Mutation notebook: a three-helix minibinder against a Caulobacteraceae single-stranded DNA-binding protein

The target is the single-stranded DNA-binding protein from Caulobacteraceae; the sequence used may be one domain of it.

Target sequence: MTANRVTLIGRLGTNPEFRTTNNGAKVATFRIATEERWKKDGERKSRTTWHTVETFMQGTVKFLEAYVQKGDLVEVTGILRYDEFEKGGVKQSRAKIAMSGPQHQLTVLQGSRSNGASQPDEPADRDFQPEIDEPVC

Starting binder, the first parent sequence: GSARGQREFQEEFARFEEEESAIIAELLRELRRKGRVTPENFEEVFRAFRRIARALRRLRRAQ

Co-folded model of the target and the binder:
Amino acid sequence: MTANRVTLIGRLGTNPEFRTTNNGAKVATFRIATEERWKKDGERKSRTTWHTVETFMQGTVKFLEAYVQKGDLVEVTGILRYDEFEKGGVKQSRAKIAMSGPQHQLTVLQGSRSNGASQPDEPADRDFQPEIDEPVC
Amino acid sequence: GSARGQREFQEEFARFEEEESAIIAELLRELRRKGRVTPENFEEVFRAFRRIARALRRLRRAQ
Repeated sequence: MTANRVTLIGRLGTNPEFRTTNNGAKVATFRIATEERWKKDGERKSRTTWHTVETFMQGTVKFLEAYVQKGDLVEVTGILRYDEFEKGGVKQSRAKIAMSGPQHQLTVLQGSRSNGASQPDEPADRDFQPEIDEPVC
Repeated sequence: GSARGQREFQEEFARFEEEESAIIAELLRELRRKGRVTPENFEEVFRAFRRIARALRRLRRAQ
């Protein structure tokens, strides 16, 4: 018996991105921000965490392409996975949330209509994007 | 509600051929841009799009 389930609610930092793998499958990728808030010594603190979400579910890919945009508040369910790769001869591991089965869902909870409201910006520290030739479970 | 309509759309969208998908996607983008589709009314909008998709399939097969 094992379990791997992630649920996130957050806003997209950029429009979803799309690519075609070497096997001809279309994949969508997007990043969402979640926020933790707490108080320490009478001071309000917050931390923003960025998550990469990937899906090969073609209906969801098409929905992302047609309807979902930067700033949308979405709920996503999927599994935690890690991509392994090398950068400069050093092995790297990058987490992602994969939507790979019918139990995994994406729902827009609220559109991106907020006037002047702060929107999360995607961090600039992501300096490489290894290609994934095919999905790996 | 809203989540159900969006899930059903995604399930149906997986079954659409590429030309049908492109037409429906363009219509949805335009209606979203005009504020005519929201999470709240999505189920009604999807029902209309499903009807359009079925009509497009019939027209394509007749050719």

All structures and binding effects described here are computed, not measured.

The first mutant carries p.Phe13Leu, p.Glu17Thr, p.Glu18Asp and p.Ala53Leu. The set is predicted to improve binding, and all four mutations enter the parent sequence. Position 13, on helix 1, keeps its backbone hydrogen bond to the target's Lys62 and its contact with Lys62 and Phe63; Leu13 also reaches the target's Gly59. Thr17, in the loop after helix 1, and Asp18, at the start of helix 2, now lightly touch the target's Lys62, where the glutamates made no lasting contact. Residue 53, on helix 3, is away from the target. Leucine's smaller size may help helix 1 settle, but the four effects cannot be separated.

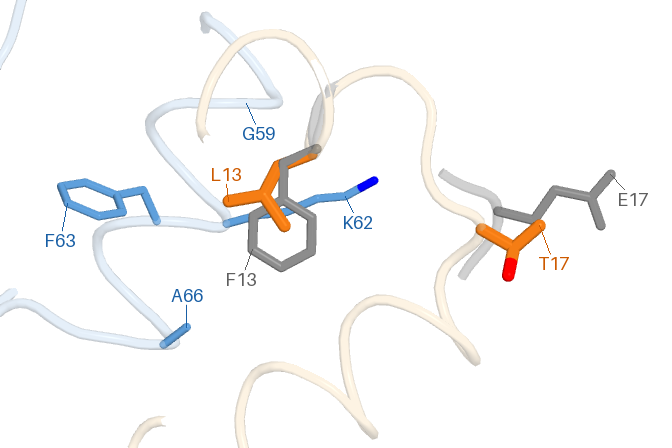
Close-up of p.Phe13Leu and p.Glu17Thr with the target's Gly59, Lys62, Phe63 and Ala66; old side chains are gray, new ones orange and target residues blue. Each close-up shows one of several predicted models, with close polar atoms joined by dashes; the text counts only contacts that most of the models share.

The next mutant combines p.Ala14Gln, p.Arg32Asn and p.Pro39Lys. It is strongly disfavored by the calculation, so the parent sequence stands. On helix 2, the Arg32 side chain hydrogen-bonds to the backbone of the target's Tyr67, forms a salt bridge with Asp72 and lies against Tyr67 and Gln69. Asn32 keeps only light contact with Tyr67 and Gln69, probably because it is shorter and uncharged. Gln14 gains contact with the target's Gln58 and Gly59, and Lys39 with Tyr67 and Val108, while the binder's Leu28 loses Tyr67. The share of each mutation is unresolved.

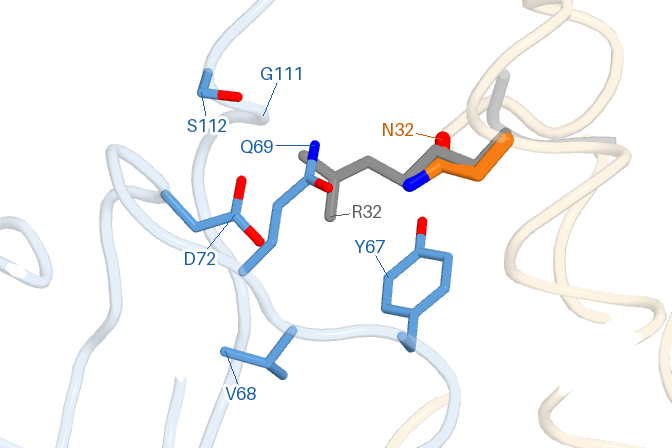
Close-up of p.Arg32Asn with the target's Tyr67, Val68, Gln69, Asp72, Gly111 and Ser112.

Next come p.Leu13Arg, p.Ala25Val and p.Val37Tyr together. They are predicted to impair binding severely, and the parent sequence is kept. In the parent, Leu13 covers the target's Gly59, Lys62 and Phe63, Ala25 on helix 2 touches Ala66, and Val37 in the following loop touches Tyr67. The mutant's placement is too uncertain to read new contacts. Arg13 would bring positive charge towards the target's Lys62, a likely source of repulsion, though the other two changes may contribute.

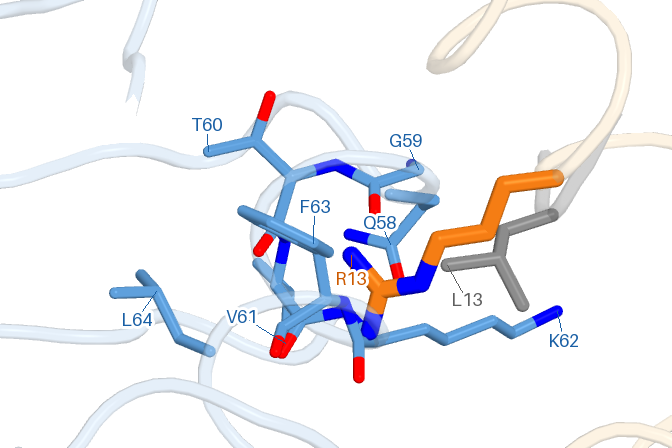
Close-up of p.Leu13Arg, laid onto the earlier design's pose, with the target's Gln58, Gly59, Thr60, Val61, Lys62, Phe63 and Leu64.

A single mutation follows: p.Arg32Ala. It is computed to be highly unfavorable, and Arg32 stays. Ala32 still touches the target's Tyr67 but loses the hydrogen bond to that residue's backbone, the contact with Gln69 and the salt bridge with Asp72. With nothing else changed, the loss belongs to this position; alanine's small, uncharged side chain probably cannot replace what arginine does here.

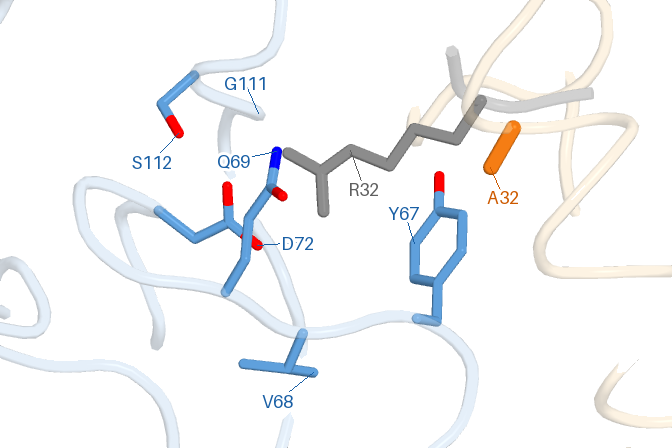
Close-up of p.Arg32Ala with the target's Tyr67, Val68, Gln69, Asp72, Gly111 and Ser112.

The mutant with p.Phe9Met, p.Arg29Tyr and p.Phe42Met is predicted to leave binding about unchanged. None of the three is carried forward. Met9 on helix 1 keeps the contact with the target's Phe63, and Met42 on helix 3 keeps Phe63 and Tyr67, consistent with one apolar side chain standing in for another. Tyr29 on helix 2 gives up arginine's hydrogen bond to the backbone of the target's Glu65 for a light touch on Ala66. Nearby, the binder's Pro39 gains Val108 and Leu28 loses Tyr67.

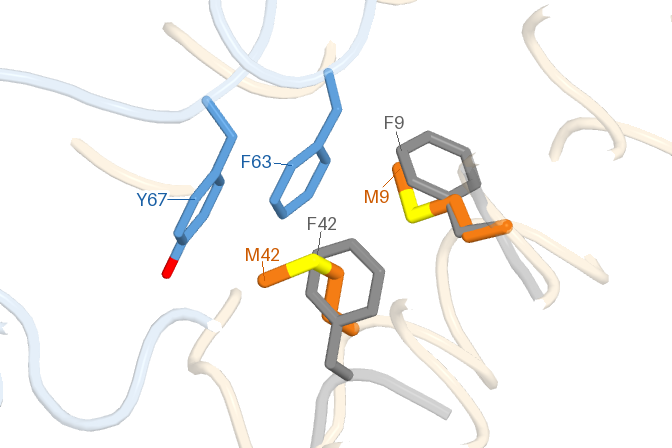
Close-up of p.Phe42Met and p.Phe9Met with the target's Phe63 and Tyr67.

Now p.Leu13Phe, p.Thr38Tyr and p.Pro39Trp are tried together. Binding is predicted to diminish greatly, and the parent sequence remains. Phe13 keeps the backbone hydrogen bond to the target's Lys62 and the contacts with Lys62 and Phe63, exchanging Gly59 for Ala66. Tyr38 touches the target's Tyr67 as lightly as threonine did. Trp39, at the start of helix 3, loses its light contacts with Tyr67 and Val108; its bulk may fit poorly, but the contacts do not settle which mutation does the damage.

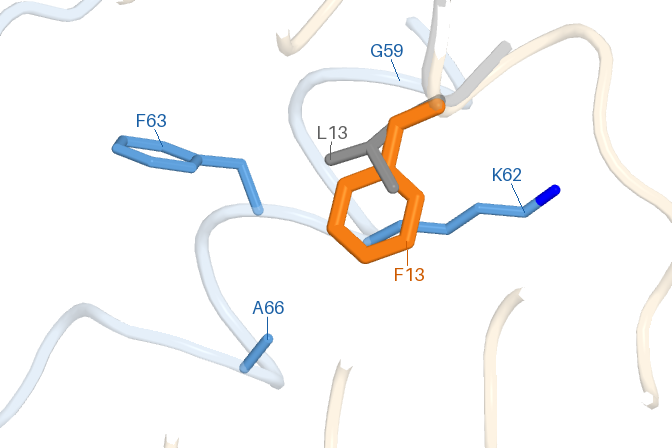
Close-up of p.Leu13Phe with the target's Gly59, Lys62, Phe63 and Ala66.

The single mutation p.Leu56Met is expected neither to help nor to hurt, and Leu56 is retained. This helix 3 residue makes no lasting contact with the target before or after, and the exchange swaps one apolar side chain for another.

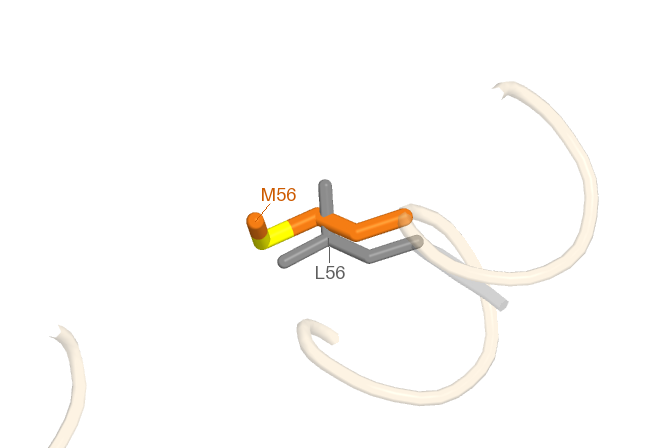
Close-up of p.Leu56Met, with no target residue close enough to be drawn.

The next mutant joins p.Phe16Val, p.Phe49Ala and p.Arg50Ser. It is favored by the calculation, and all three mutations enter the parent sequence. Val16, in the loop after helix 1, keeps the backbone hydrogen bond to the target's Lys62 that Phe16 made. Positions 49 and 50, on helix 3, do not touch the target in either version. Elsewhere the binder's Ala25 gains Glu65 and Phe46 gains Ala66, while Gln6 loses Phe63 and Leu28 loses Tyr67. These mixed shifts do not explain the gain or assign it to one mutation.

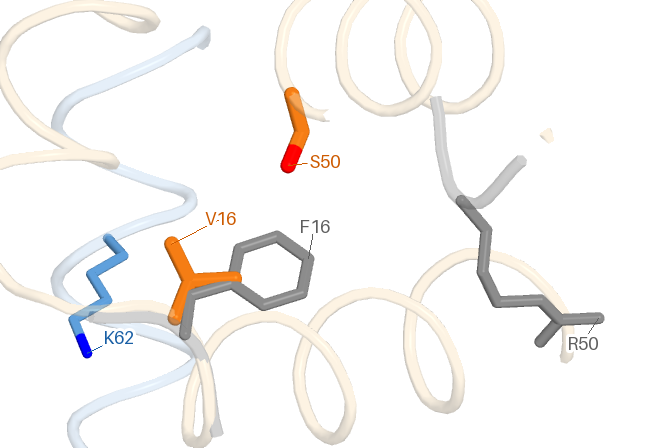
Close-up of p.Phe16Val and p.Arg50Ser with the target's Lys62.

With p.Gln6Ile, p.Leu13Tyr, p.Thr38Tyr and p.Phe46Tyr in place, binding is predicted to be impaired, and the parent sequence is unchanged. On helix 1, the Gln6 side chain hydrogen-bonds to the backbone of the target's Val108 and touches Thr107 and Val108; Ile6 loses all of this, and its apolar side chain cannot form such a bond. Tyr13 loses the backbone bond to the target's Lys62 and only grazes that residue. Tyr46 on helix 3 keeps Ala66 and adds Lys62, and Tyr38 changes little. The binder's Gln10 also loses contacts with Thr60 and Phe63 and its bond to the backbone of Leu106. The blame remains shared.

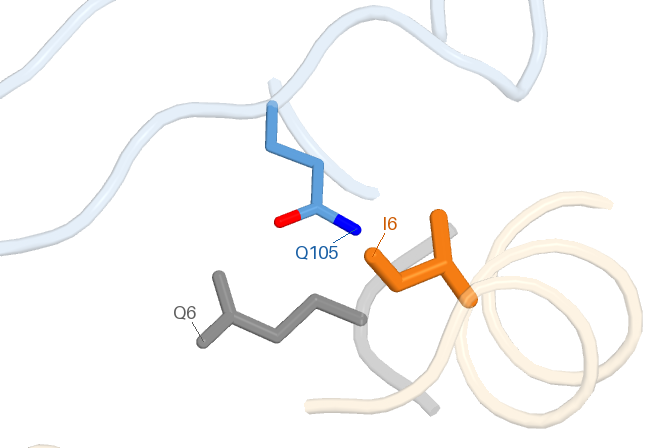
Close-up of p.Gln6Ile, with the old binder laid onto the new pose, and the target's Gln105.

Then p.Leu13Phe, p.Ala14Leu, p.Val16Phe and p.Val37Gln are combined. The group is expected to hurt badly; none is kept. Phe13 still touches the target's Lys62 and Phe63 but loses Gly59, and both it and Phe16 lose their backbone hydrogen bonds to Lys62. The larger aromatic side chains may push this stretch out of place. Leu14 improves contact with the target's Gln58 and Gly59, and Gln37 adds a hydrogen bond to Tyr67, yet these gains do not rescue the group.

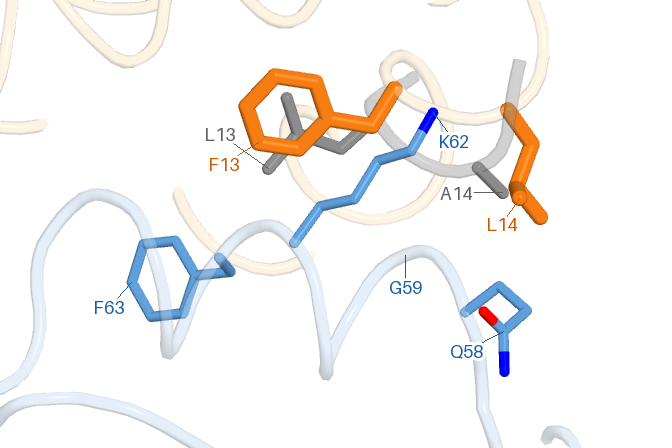
Close-up of p.Leu13Phe and p.Ala14Leu with the target's Gln58, Gly59, Lys62 and Phe63.

The mutant with p.Arg7Leu, p.Gln10Ile and p.Thr17Asp is disfavored by the calculation, so the parent sequence stands. Gln10 on helix 1 hydrogen-bonds to the target's Thr60 and to the backbone of Leu106; Ile10 keeps contact with Gly59 and Phe63 but loses both bonds, as expected for an apolar side chain. Leu7 has only light contact with the target's Pro102 and Gln105, where Arg7 lay firmly against Gln105. Asp17 loses the light touch on Lys62. The loss cannot be divided among the three.

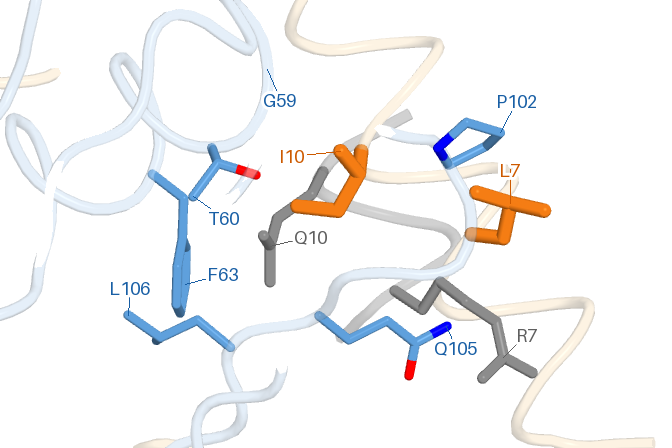
Close-up of p.Gln10Ile and p.Arg7Leu with the target's Gly59, Thr60, Phe63, Pro102, Gln105 and Leu106.

Another group, p.Leu13Val, p.Ala14Ile and p.Phe42Tyr, is computed to be highly unfavorable. The parent sequence keeps Leu13, Ala14 and Phe42. There, Leu13 covers the target's Gly59, Lys62 and Phe63, while Phe42 lies against Phe63 and Tyr67. The model does not place the mutant reliably, so no new contacts can explain the result. Valine's smaller size might leave Phe63 less covered, but this is untested in isolation.

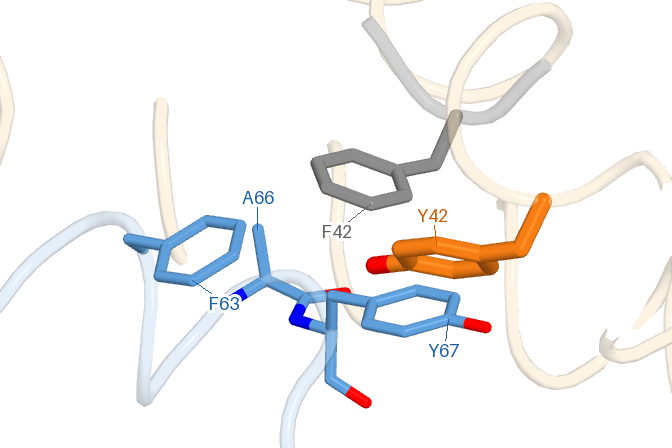
Close-up of p.Phe42Tyr, laid onto the earlier design's pose, with the target's Phe63, Ala66 and Tyr67.

The mutations p.Ala14Ser, p.Thr17Val, p.Arg32Gln and p.Pro39Val come next. Together they are predicted to diminish binding sharply, and none is adopted. Again the mutant's pose is unreliable. What is at stake in the parent is clearer: Arg32 bonds to the backbone of the target's Tyr67 and pairs with Asp72, and Pro39 touches Tyr67. Gln32 is neutral and cannot restore the salt bridge, a probable but not isolated cause.

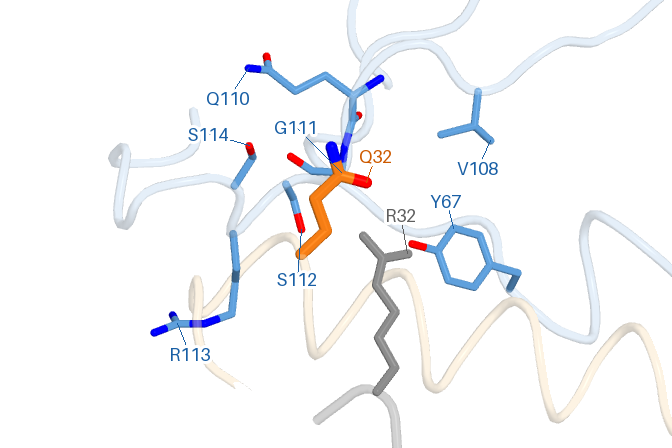
Close-up of p.Arg32Gln, laid onto the earlier design's pose, with the target's Tyr67, Val108, Gln110, Gly111, Ser112, Arg113 and Ser114.

For p.Gln10His, p.Leu13Ile and p.Thr17Asp, the calculation predicts a large loss of binding; the parent sequence is retained. His10 keeps the hydrogen bond to the target's Thr60 and the contacts with Gly59, Thr60 and Phe63, but loses the bond to the backbone of Leu106. Ile13 touches the same target residues as leucine, without the backbone bond to Lys62. Asp17 no longer touches Lys62, and the binder's Phe9 loses Phe63. Histidine's different shape may prevent it from serving both of glutamine's partners, though the group hides each mutation's share.

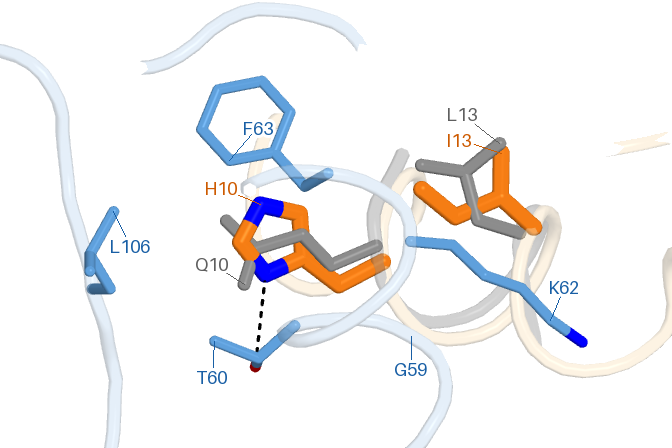
Close-up of p.Gln10His and p.Leu13Ile with the target's Gly59, Thr60, Lys62, Phe63 and Leu106.

Now p.Phe42Met is tested alone in the current parent sequence. It is predicted to boost binding, and Met42 is carried forward. Met42 moves from the target's Phe63 and Tyr67 to Val108, while the binder's Phe46 takes up contact with Phe63 and Tyr67. The slimmer methionine may make room for Phe46. Some contacts are lost: Leu13 with Gly59, Ser21 with Lys62 and Ala25 with Glu65. The same mutation was neutral earlier, alongside two others in a different parent.

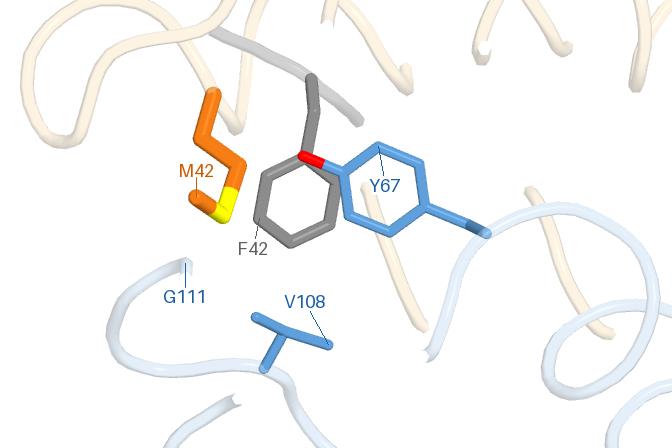
Close-up of p.Phe42Met, with the old binder laid onto the new pose, and the target's Tyr67, Val108 and Gly111.

The group p.Leu28Met, p.Arg32Leu and p.Met42Glu is predicted to bind about as well as the parent sequence, which stays unchanged. Met28 keeps the contact with the target's Tyr67. Leu32 loses arginine's polar contacts with Tyr67 and Asp72 but still touches Tyr67 and adds Arg113. Glu42 exchanges Val108 for a hydrogen bond to Tyr67. Leucine's apolar contact and glutamate's new bond may offset the lost salt bridge, so Arg32 is not indispensable in every context.

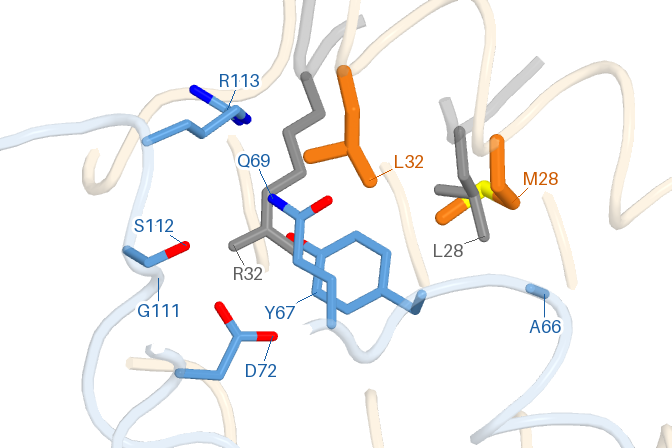
Close-up of p.Arg32Leu and p.Leu28Met with the target's Ala66, Tyr67, Gln69, Asp72, Gly111, Ser112 and Arg113.

The mutant with p.Glu11Arg, p.Arg51Ala and p.Leu59Ala shows essentially no predicted change, and the parent sequence is kept. Residue 11 is on helix 1, the other two on helix 3, and none has lasting contact with the target before or after. Their distance from the interface probably explains the tolerance.

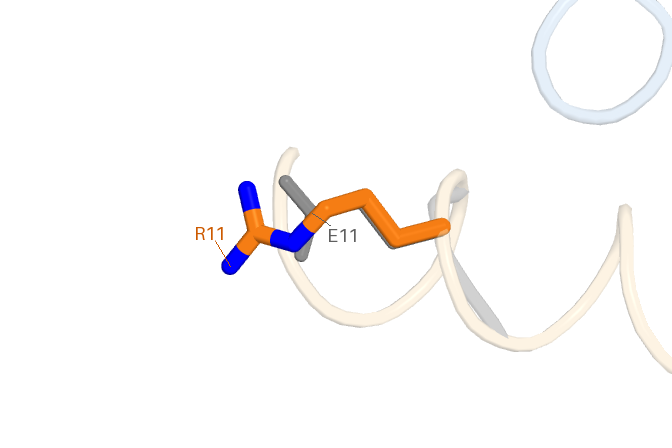
Close-up of p.Glu11Arg, with no target residue close enough to be drawn.

The single mutation p.Arg7His is computed to be neutral, and Arg7 remains. His7 keeps contact with the target's Gln105 and hydrogen-bonds to Gln105 and Thr107. Meanwhile the binder's Ala3 loses Thr107 and Gln10 loses some contact with Thr60. Histidine is polar enough to replace arginine here, and the gains and losses appear to balance.

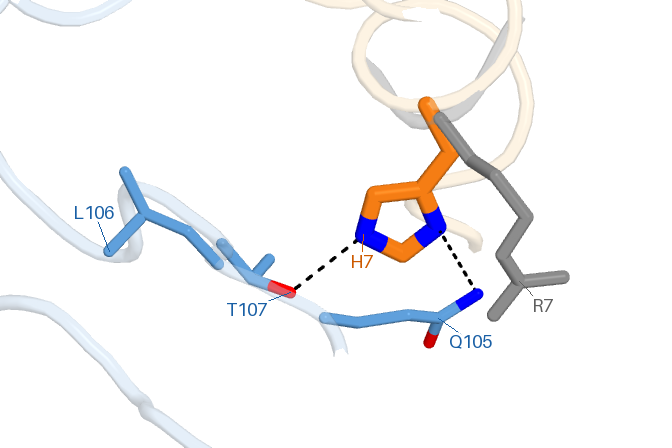
Close-up of p.Arg7His with the target's Gln105, Leu106 and Thr107.

The best design overall is the parent sequence containing Leu13, Val16, Thr17, Asp18, Met42, Ala49, Ser50 and Leu53. It is predicted to bind far better than the starting binder.

Final binder sequence: GSARGQREFQEELARVTDEESAIIAELLRELRRKGRVTPENMEEVFRAASRILRALRRLRRAQ

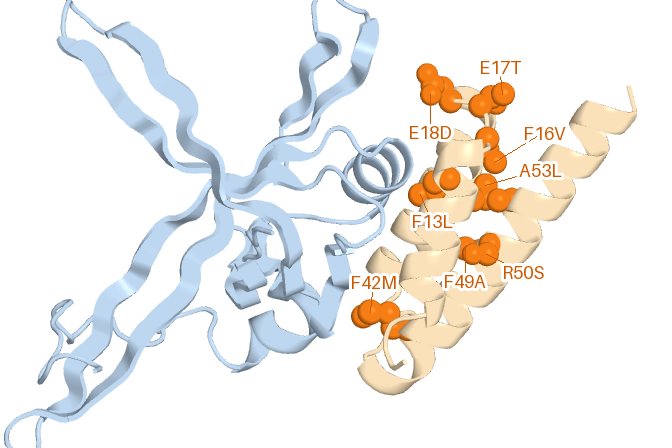
The whole final complex, with the target pale blue, the binder pale orange and the side chains that differ from the start shown as orange spheres.

For this target, the predictions favor a helix 1 that combines polar and apolar contacts. Gln6 and Gln10 suit the exposed backbone at the target's Val108 and Leu106; replacing either accompanies a loss, though always within a group. Position 7 should be polar, with arginine and histidine equivalent, and position 9 apolar, near Phe63. Leu13 is the best choice seen against Lys62 and Phe63: groups bringing arginine, phenylalanine, tyrosine, valine or isoleucine there all lose, but none was tested alone. Asp18 adds a salt bridge with Lys62 in the final model, while Val16 supplies a backbone hydrogen bond.

On helix 2, Arg32 is the clearest anchor, joining the target's Tyr67 and Asp72. Alanine alone is very costly there, and asparagine and glutamine appear in losing groups; leucine is tolerated only alongside two other changes. On helix 3, Met42 beside Val108, with Phe46 on Phe63 and Tyr67, is favored. The predictions advise against removing Arg32's charge without compensation, adding positive charge near Lys62, or crowding position 16 with an aromatic ring, the last two being inferences from grouped mutations. Positions 11, 51, 56 and 59, away from the target, offer more freedom.